Our target is a BLUF domain-containing protein from Acetobacteraceae: MRAYSNMRKPLTSGALYRLIYCSRNIIARVVPDASTPEGLEREIQAILAVARERNKASNVTGALLFTALGFAQVLEGAREVVEPLFERIGADPRHADVTVLSFTPTGRRSFPDWPMGFCGQPSPAATDPLAHLLADANFGGRRATTGSDVLRMLEHIVQRENEWIAA

We start from this 72-residue minibinder: SERERVRRALRRLERAARRLVERGGGSLEEALRRLSRIYKKIIKNSGLSSKSKRRVKKRAFIFLFYLYIESR

Modelled complex:
Amino acid sequence: MRAYSNMRKPLTSGALYRLIYCSRNIIARVVPDASTPEGLEREIQAILAVARERNKASNVTGALLFTALGFAQVLEGAREVVEPLFERIGADPRHADVTVLSFTPTGRRSFPDWPMGFCGQPSPAATDPLAHLLADANFGGRRATTGSDVLRMLEHIVQRENEWIAA
Amino acid sequence: SERERVRRALRRLERAARRLVERGGGSLEEALRRLSRIYKKIIKNSGLSSKSKRRVKKRAFIFLFYLYIESR
């Protein structure tokens, strides 16, 4: 019964959802090889490879900002795909203090060609945008606005190719 | 050298980003659009490789985002 209809139709015919979160980067604490620049890059590339394959298979698109202090990520897809995906992401030991900035229906994908766009800034910097975001648990009462700002920034910087930002 | 050209382009873009945020009153989206136009002008005659151009773009836009978040 369900094999014919469920496998050939989207399980949801409803709205596309977008989830935006940020989190604190603790890769160096829990991945021994990642305390070196080479090891960190290897770990990030492994994360991206797994995420891209999984997202392509489940029709999820998005983008990831990585800095020395943290992550900010956008995920777009059917609700019943994005929710369990985020539960797995939230349980990942390589980050902490995972905070949802927004999770809302949307009328379009911001990253339609990207299973996971990527921008990485691995070197510590006084000008790390995630420093201010991660320091304020309440986001100044501006959680949804902060999510929209992350989205707009990633839309402008994510291109067809992913780049590791070198010093 | 390529490295020096990257640094020069970044310095110009960082100055532009500061002006865009210091003017105030505009949204991040407006600032991003304006920085995109400035980026295209700077990079057109820069002599940079495609890889370096993309790197310069990403660093400049992350910097604009930092300034914007800090200013709020």

The site combines a largely nonpolar patch (L65, C119, P129, L133, V150, M153, I157) with charged and polar neighbors such as H132, D149, H156 and E161, and a tail around W164. The binder's third helix lies across the patch, with its second helix alongside. Apart from L65, every target residue we meet is numbered above 100, and the lower numbers are the binder's. All structures here, and all verdicts on binding, come from computation rather than measurement.

We begin with K53R, at a third-helix lysine that has no stable contact with the target. Predicted affinity is essentially unchanged. The arginine finds no partner either, and we keep the starting sequence as our working design.

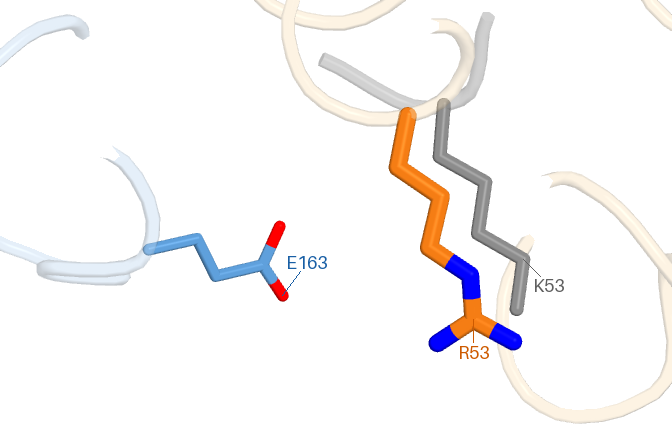
K53R near target E163, with the old side chain gray, the new one orange and the target blue. In every panel, a dashed line is a polar contact in that particular model; the description keeps to bonds found in a majority of the models.

Next come R33N, S36R and E70P together. R33 grazes H156, S36 has no lasting contact, and E70 rests on H132. Predicted affinity falls sharply. No reliable bound structure emerges. Proline may disturb the end of the third helix, or arginine may crowd the interface, but we cannot separate the causes.

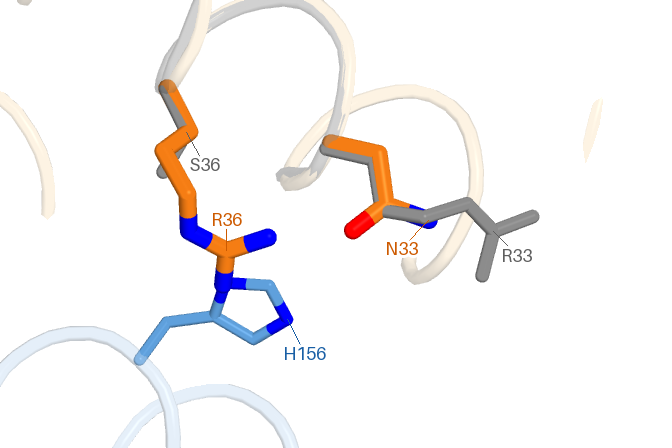
S36R and R33N near target H156, with the variant laid onto the earlier design's pose.

R59H replaces an arginine that packs against I165 and hydrogen-bonds to the backbone of A166. The computed result is a tie. Histidine keeps neither contact, so they seem to contribute little.

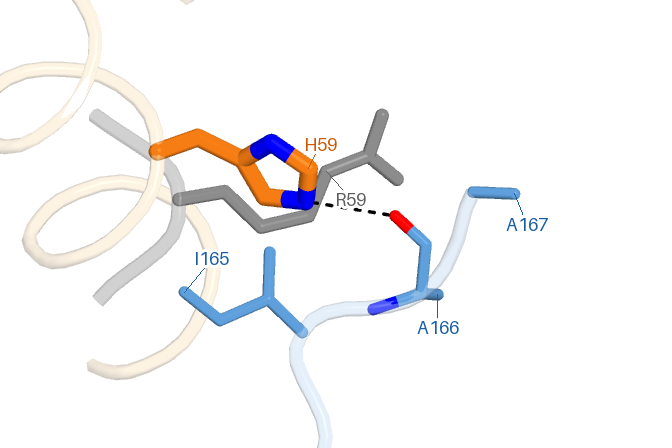
R59H beside target I165, A166 and A167.

Now take R33F, R54Q and R55N. R33 brushes H156, R54 touches E161 and forms a salt bridge with E163, and R55 skims E163 and A166. Again, predicted affinity holds steady. F33 only brushes H156, while Q54 and N55 have no steady partners, suggesting that this salt bridge is dispensable.

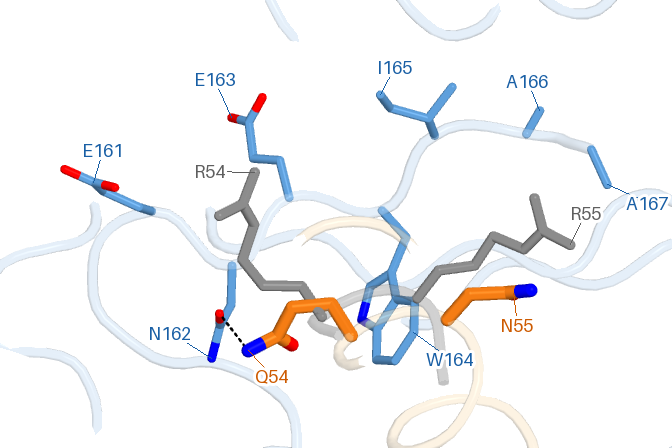
R54Q and R55N beside the target stretch from E161 to A167.

I69L changes an isoleucine near the end of the third helix that touches L133. Predicted affinity increases greatly, and this becomes the working design. Leucine reaches P129 and H132 as well as L133. The two side chains are isomers, but leucine branches farther from the backbone, which probably fits this surface better and also suits a helix.

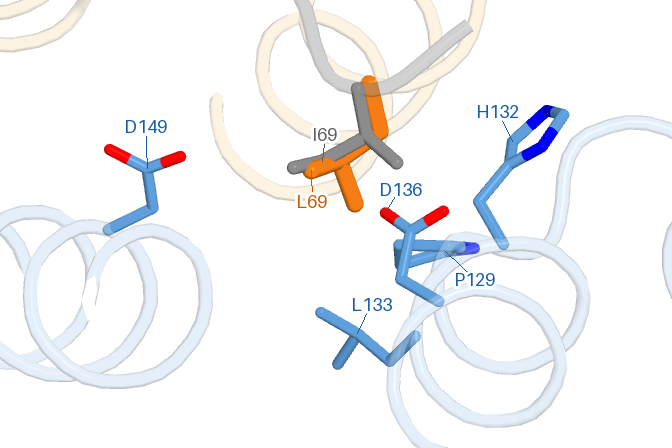
I69L with target P129, H132 and L133.

In K57M, the outgoing lysine packs against I157 and hydrogen-bonds to the backbone of H156. The mutation is computed to be favorable, and we carry it forward. Methionine lies against I157 and W164, where an uncharged, flexible chain plausibly sits more comfortably. The second helix gains too: S36 hydrogen-bonds to H156 and touches W164, and Y39 bonds to the backbone of W164.

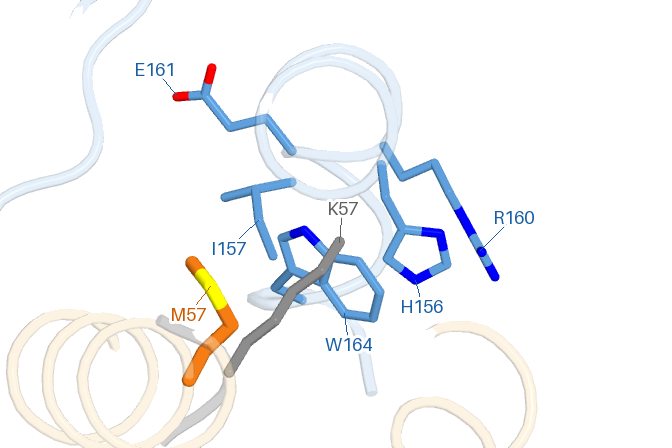
K57M among target H156, I157, E161 and W164.

The following variant combines L28K, K58Y and R72N. L28 touches D149, and K58 touches C119. R72 forms salt bridges with D136 and D149 and a hydrogen bond with T146, despite the nearby positive charge of R142. This combination underperforms badly in silico. Y58 makes new contacts from F118 to G120 and with I157 and E161, but N72 gives up the salt bridges, and K28 pairs with D149 at the price of approaching R152. Those last two changes are plausible culprits, though neither is tested alone.

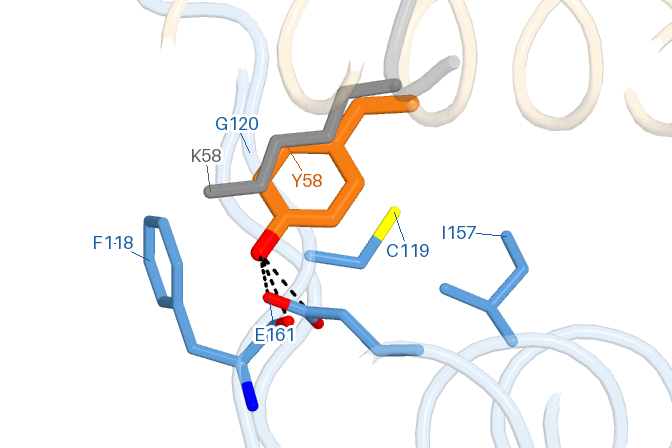
K58Y with target F118, C119, G120, I157 and E161.

Y66G removes a ring that lies over T127, D128, P129 and H132. Predicted affinity hardly moves, and we keep the tyrosine. Glycine makes only glancing contact, while K40 and R54 pick up interactions elsewhere. These may compensate, or the ring may matter less than its footprint suggests.

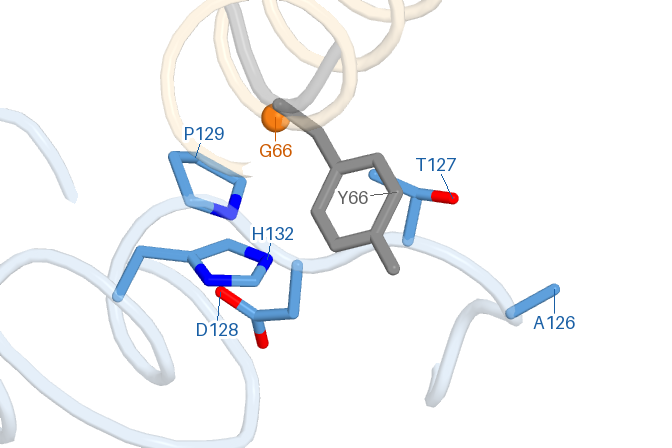
Y66G beside target A126 to P129 and H132.

K44R alters a loop residue that just reaches A167. It is computed to be neutral. Arginine offers the same charge and the same faint contact.

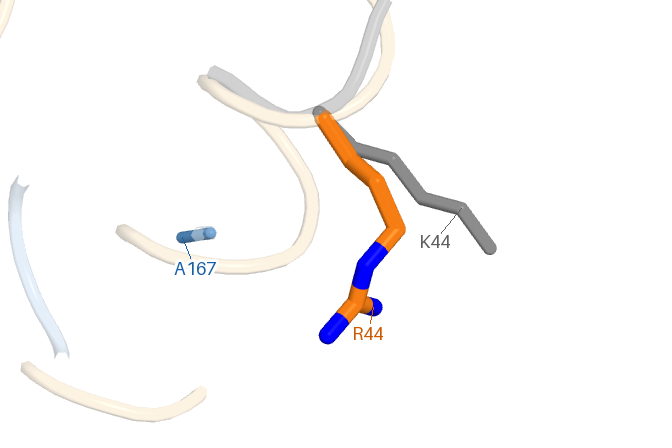
K44R near target A167.

Then we have R33E, Y39F and K58H. R33 grazes H156, Y39 packs on W164 and bonds to its backbone, and K58 contacts C119. Together they are predicted to strengthen binding, and all three enter the working design. E33 settles against H156, and F39 stays on W164 without the hydrogen bond. H58 hydrogen-bonds to E161 and to the backbone of F118 and G120, while R54 pairs with E161. Histidine's bonds to the target's strand are an attractive explanation, but the credit belongs to the set.

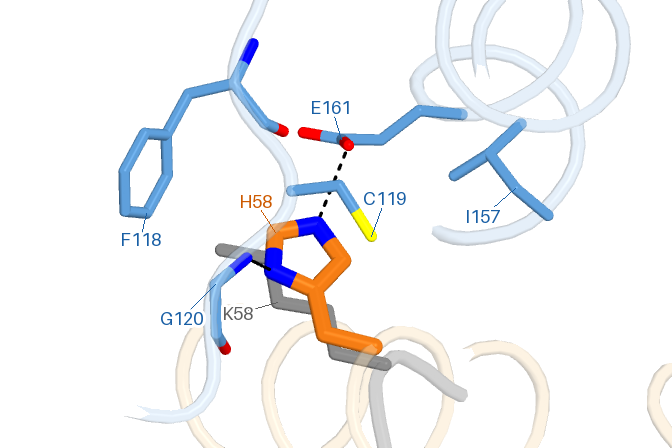
K58H with target F118, C119, G120 and E161.

Consider R54H, H58Y and F65W. R54 and H58 hold the bonds just described, and the binder's F65 nestles among the target's L65, P129, L133, D149, V150 and M153. Predicted affinity decreases. H54 trades the salt bridge for contact with I165, Y58 lacks the bond to G120, and W65 reaches L130 as well. Lost polar bonds or an oversized ring could be responsible. Both variants containing Y58 trail the working design, though always with other mutations present.

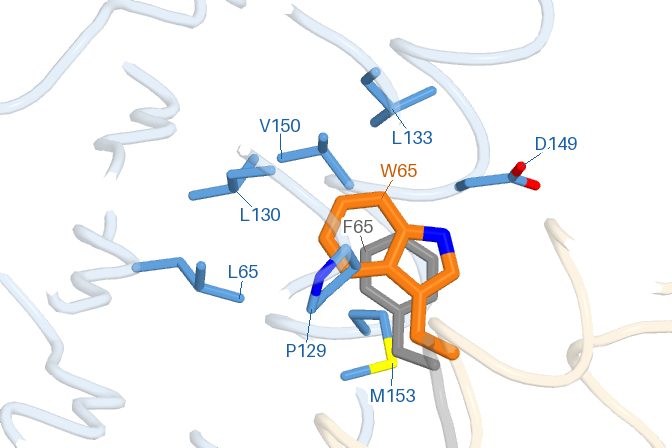
F65W amid target L65, P129, L130, L133, D149, V150 and M153.

L35F sits in the second helix, where the leucine has no regular contact with the target. The variant performs on a par in silico. Phenylalanine stays clear of the target too.

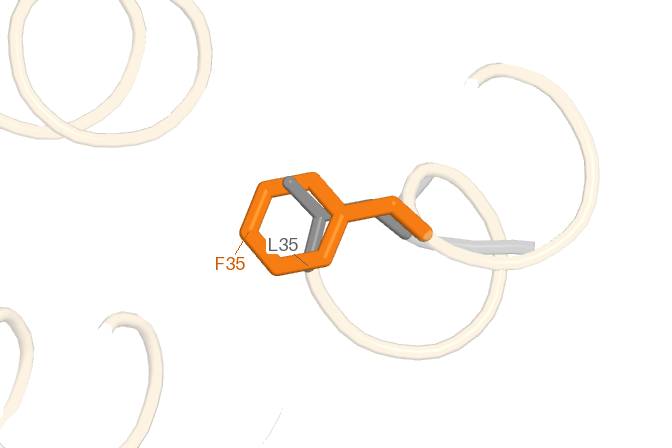
L35F, with no target residue close enough to draw.

E70K reverses the charge of a residue resting on H132. Predicted affinity stays level. Lysine rests there as well, so the sign of the charge appears unimportant.

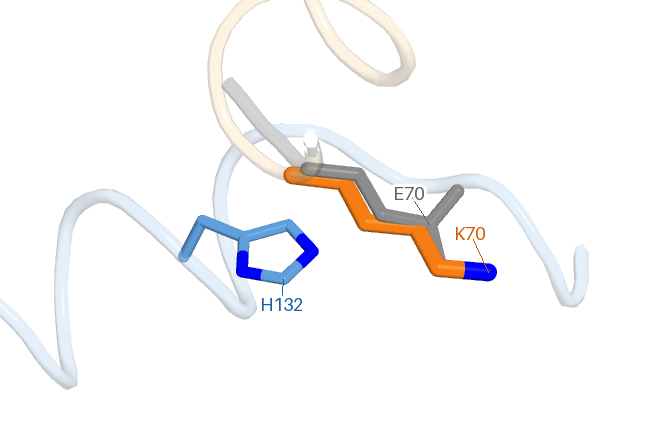
E70K next to target H132.

F63Y adds a hydroxyl to a ring that touches T127. We see no appreciable change in predicted affinity. The tyrosine keeps that contact and gains no hydrogen bond to the target.

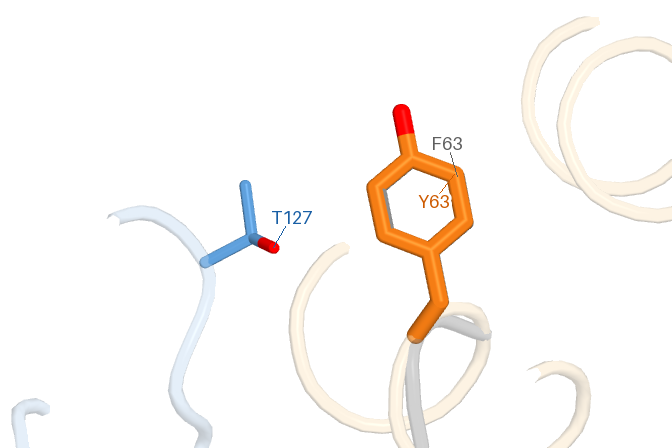
F63Y next to target T127.

F65V takes us back to the phenylalanine in the nonpolar patch. This single mutation is predicted to weaken binding severely. Valine reaches only M153, Y66 loses H132, and L69 loses both H132 and L133. The ring evidently fills a space that valine cannot, and probably seats the neighboring helical turn as well.

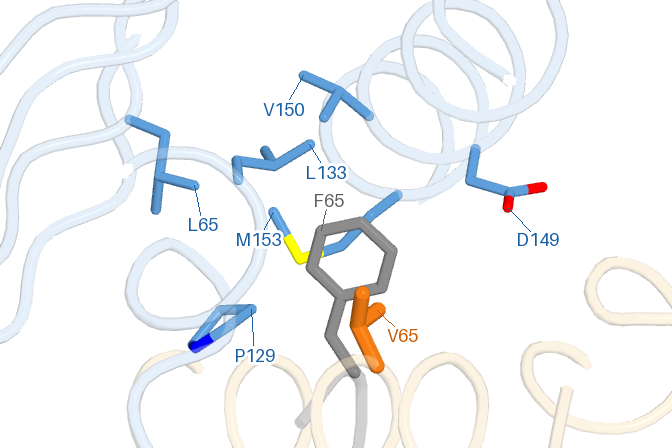
F65V amid target L65, P129, L133, D149, V150 and M153.

Another variant brings together K40P, K53E and F63M. K40 lies on W164 and F63 on T127, while K53 by now packs on I165 and bonds to the backbone of I165 and A167. The set is computed to be unfavorable. P40 and M63 retain their partners, and E53 bonds to the backbone of A166 instead. Proline may strain the second helix, or glutamate may suit the tail poorly, but the contacts do not settle it.

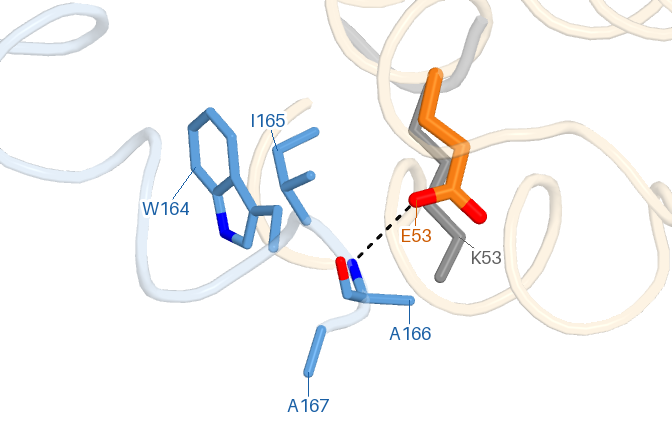
K53E beside target W164, I165, A166 and A167.

With L28M, L69E and R72E, we change the leucine on D149, the leucine on P129, H132 and L133, and the arginine that bridges D136 and D149. Predicted affinity falls steeply, and no trustworthy complex is obtained. A likely reading is that E69 puts charge on a nonpolar surface while E72 faces acidic residues that repel it, although neither effect is isolated.

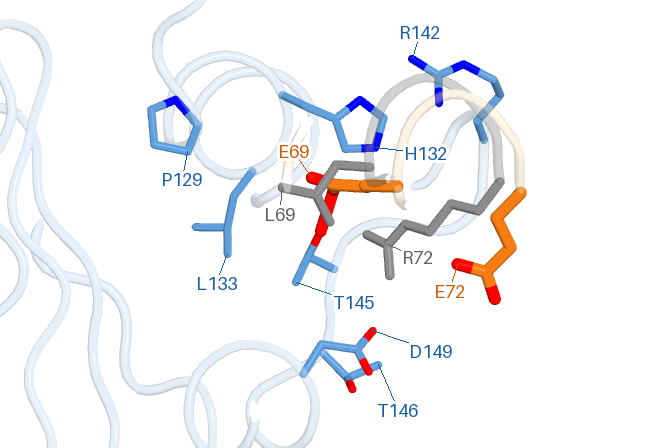
L69E and R72E with target P129, H132, L133, R142 and D149.

The best design overall therefore carries I69L, K57M, R33E, Y39F and K58H. Its modelled interface is confident, and it far outperforms the start in silico: SERERVRRALRRLERAARRLVERGGGSLEEALERLSRIFKKIIKNSGLSSKSKRRVMHRAFIFLFYLYLESR

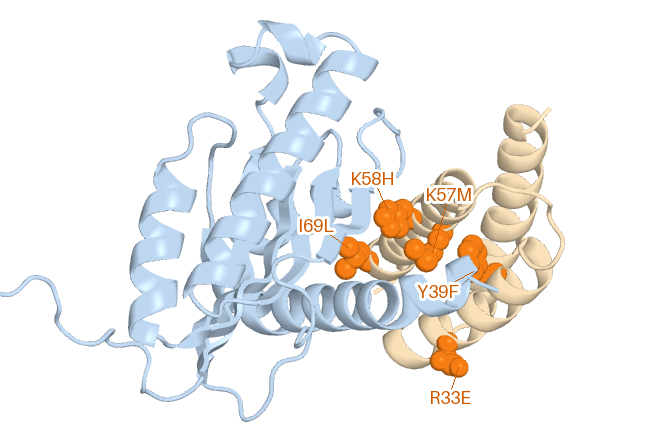
The final complex, with the target pale blue, the binder pale orange and side chains that differ from the start as orange spheres.

So what does this target want? The predictions favor a nonpolar face on the third helix: phenylalanine at 65 in the patch around V150 and M153, leucine at 69 against P129, H132 and L133, and methionine at 57 against I157 and W164. These have the clearest support, from single mutations. With less certainty, they favor histidine at 58 bonding to the strand and E161, accompanied by E33 and F39, and arginine at 72 facing D136 and D149. Positions 35, 44, 59, 63, 66 and 70 each tolerate the single substitution tried there.

The predictions argue most clearly against shrinking F65 to valine. From the combined variants, they also counsel against charge at 69, losing the positive charge at 72, and proline within the binding helices. And extra contacts are no guarantee of higher predicted affinity, as the variant with tryptophan at 65 reminds us.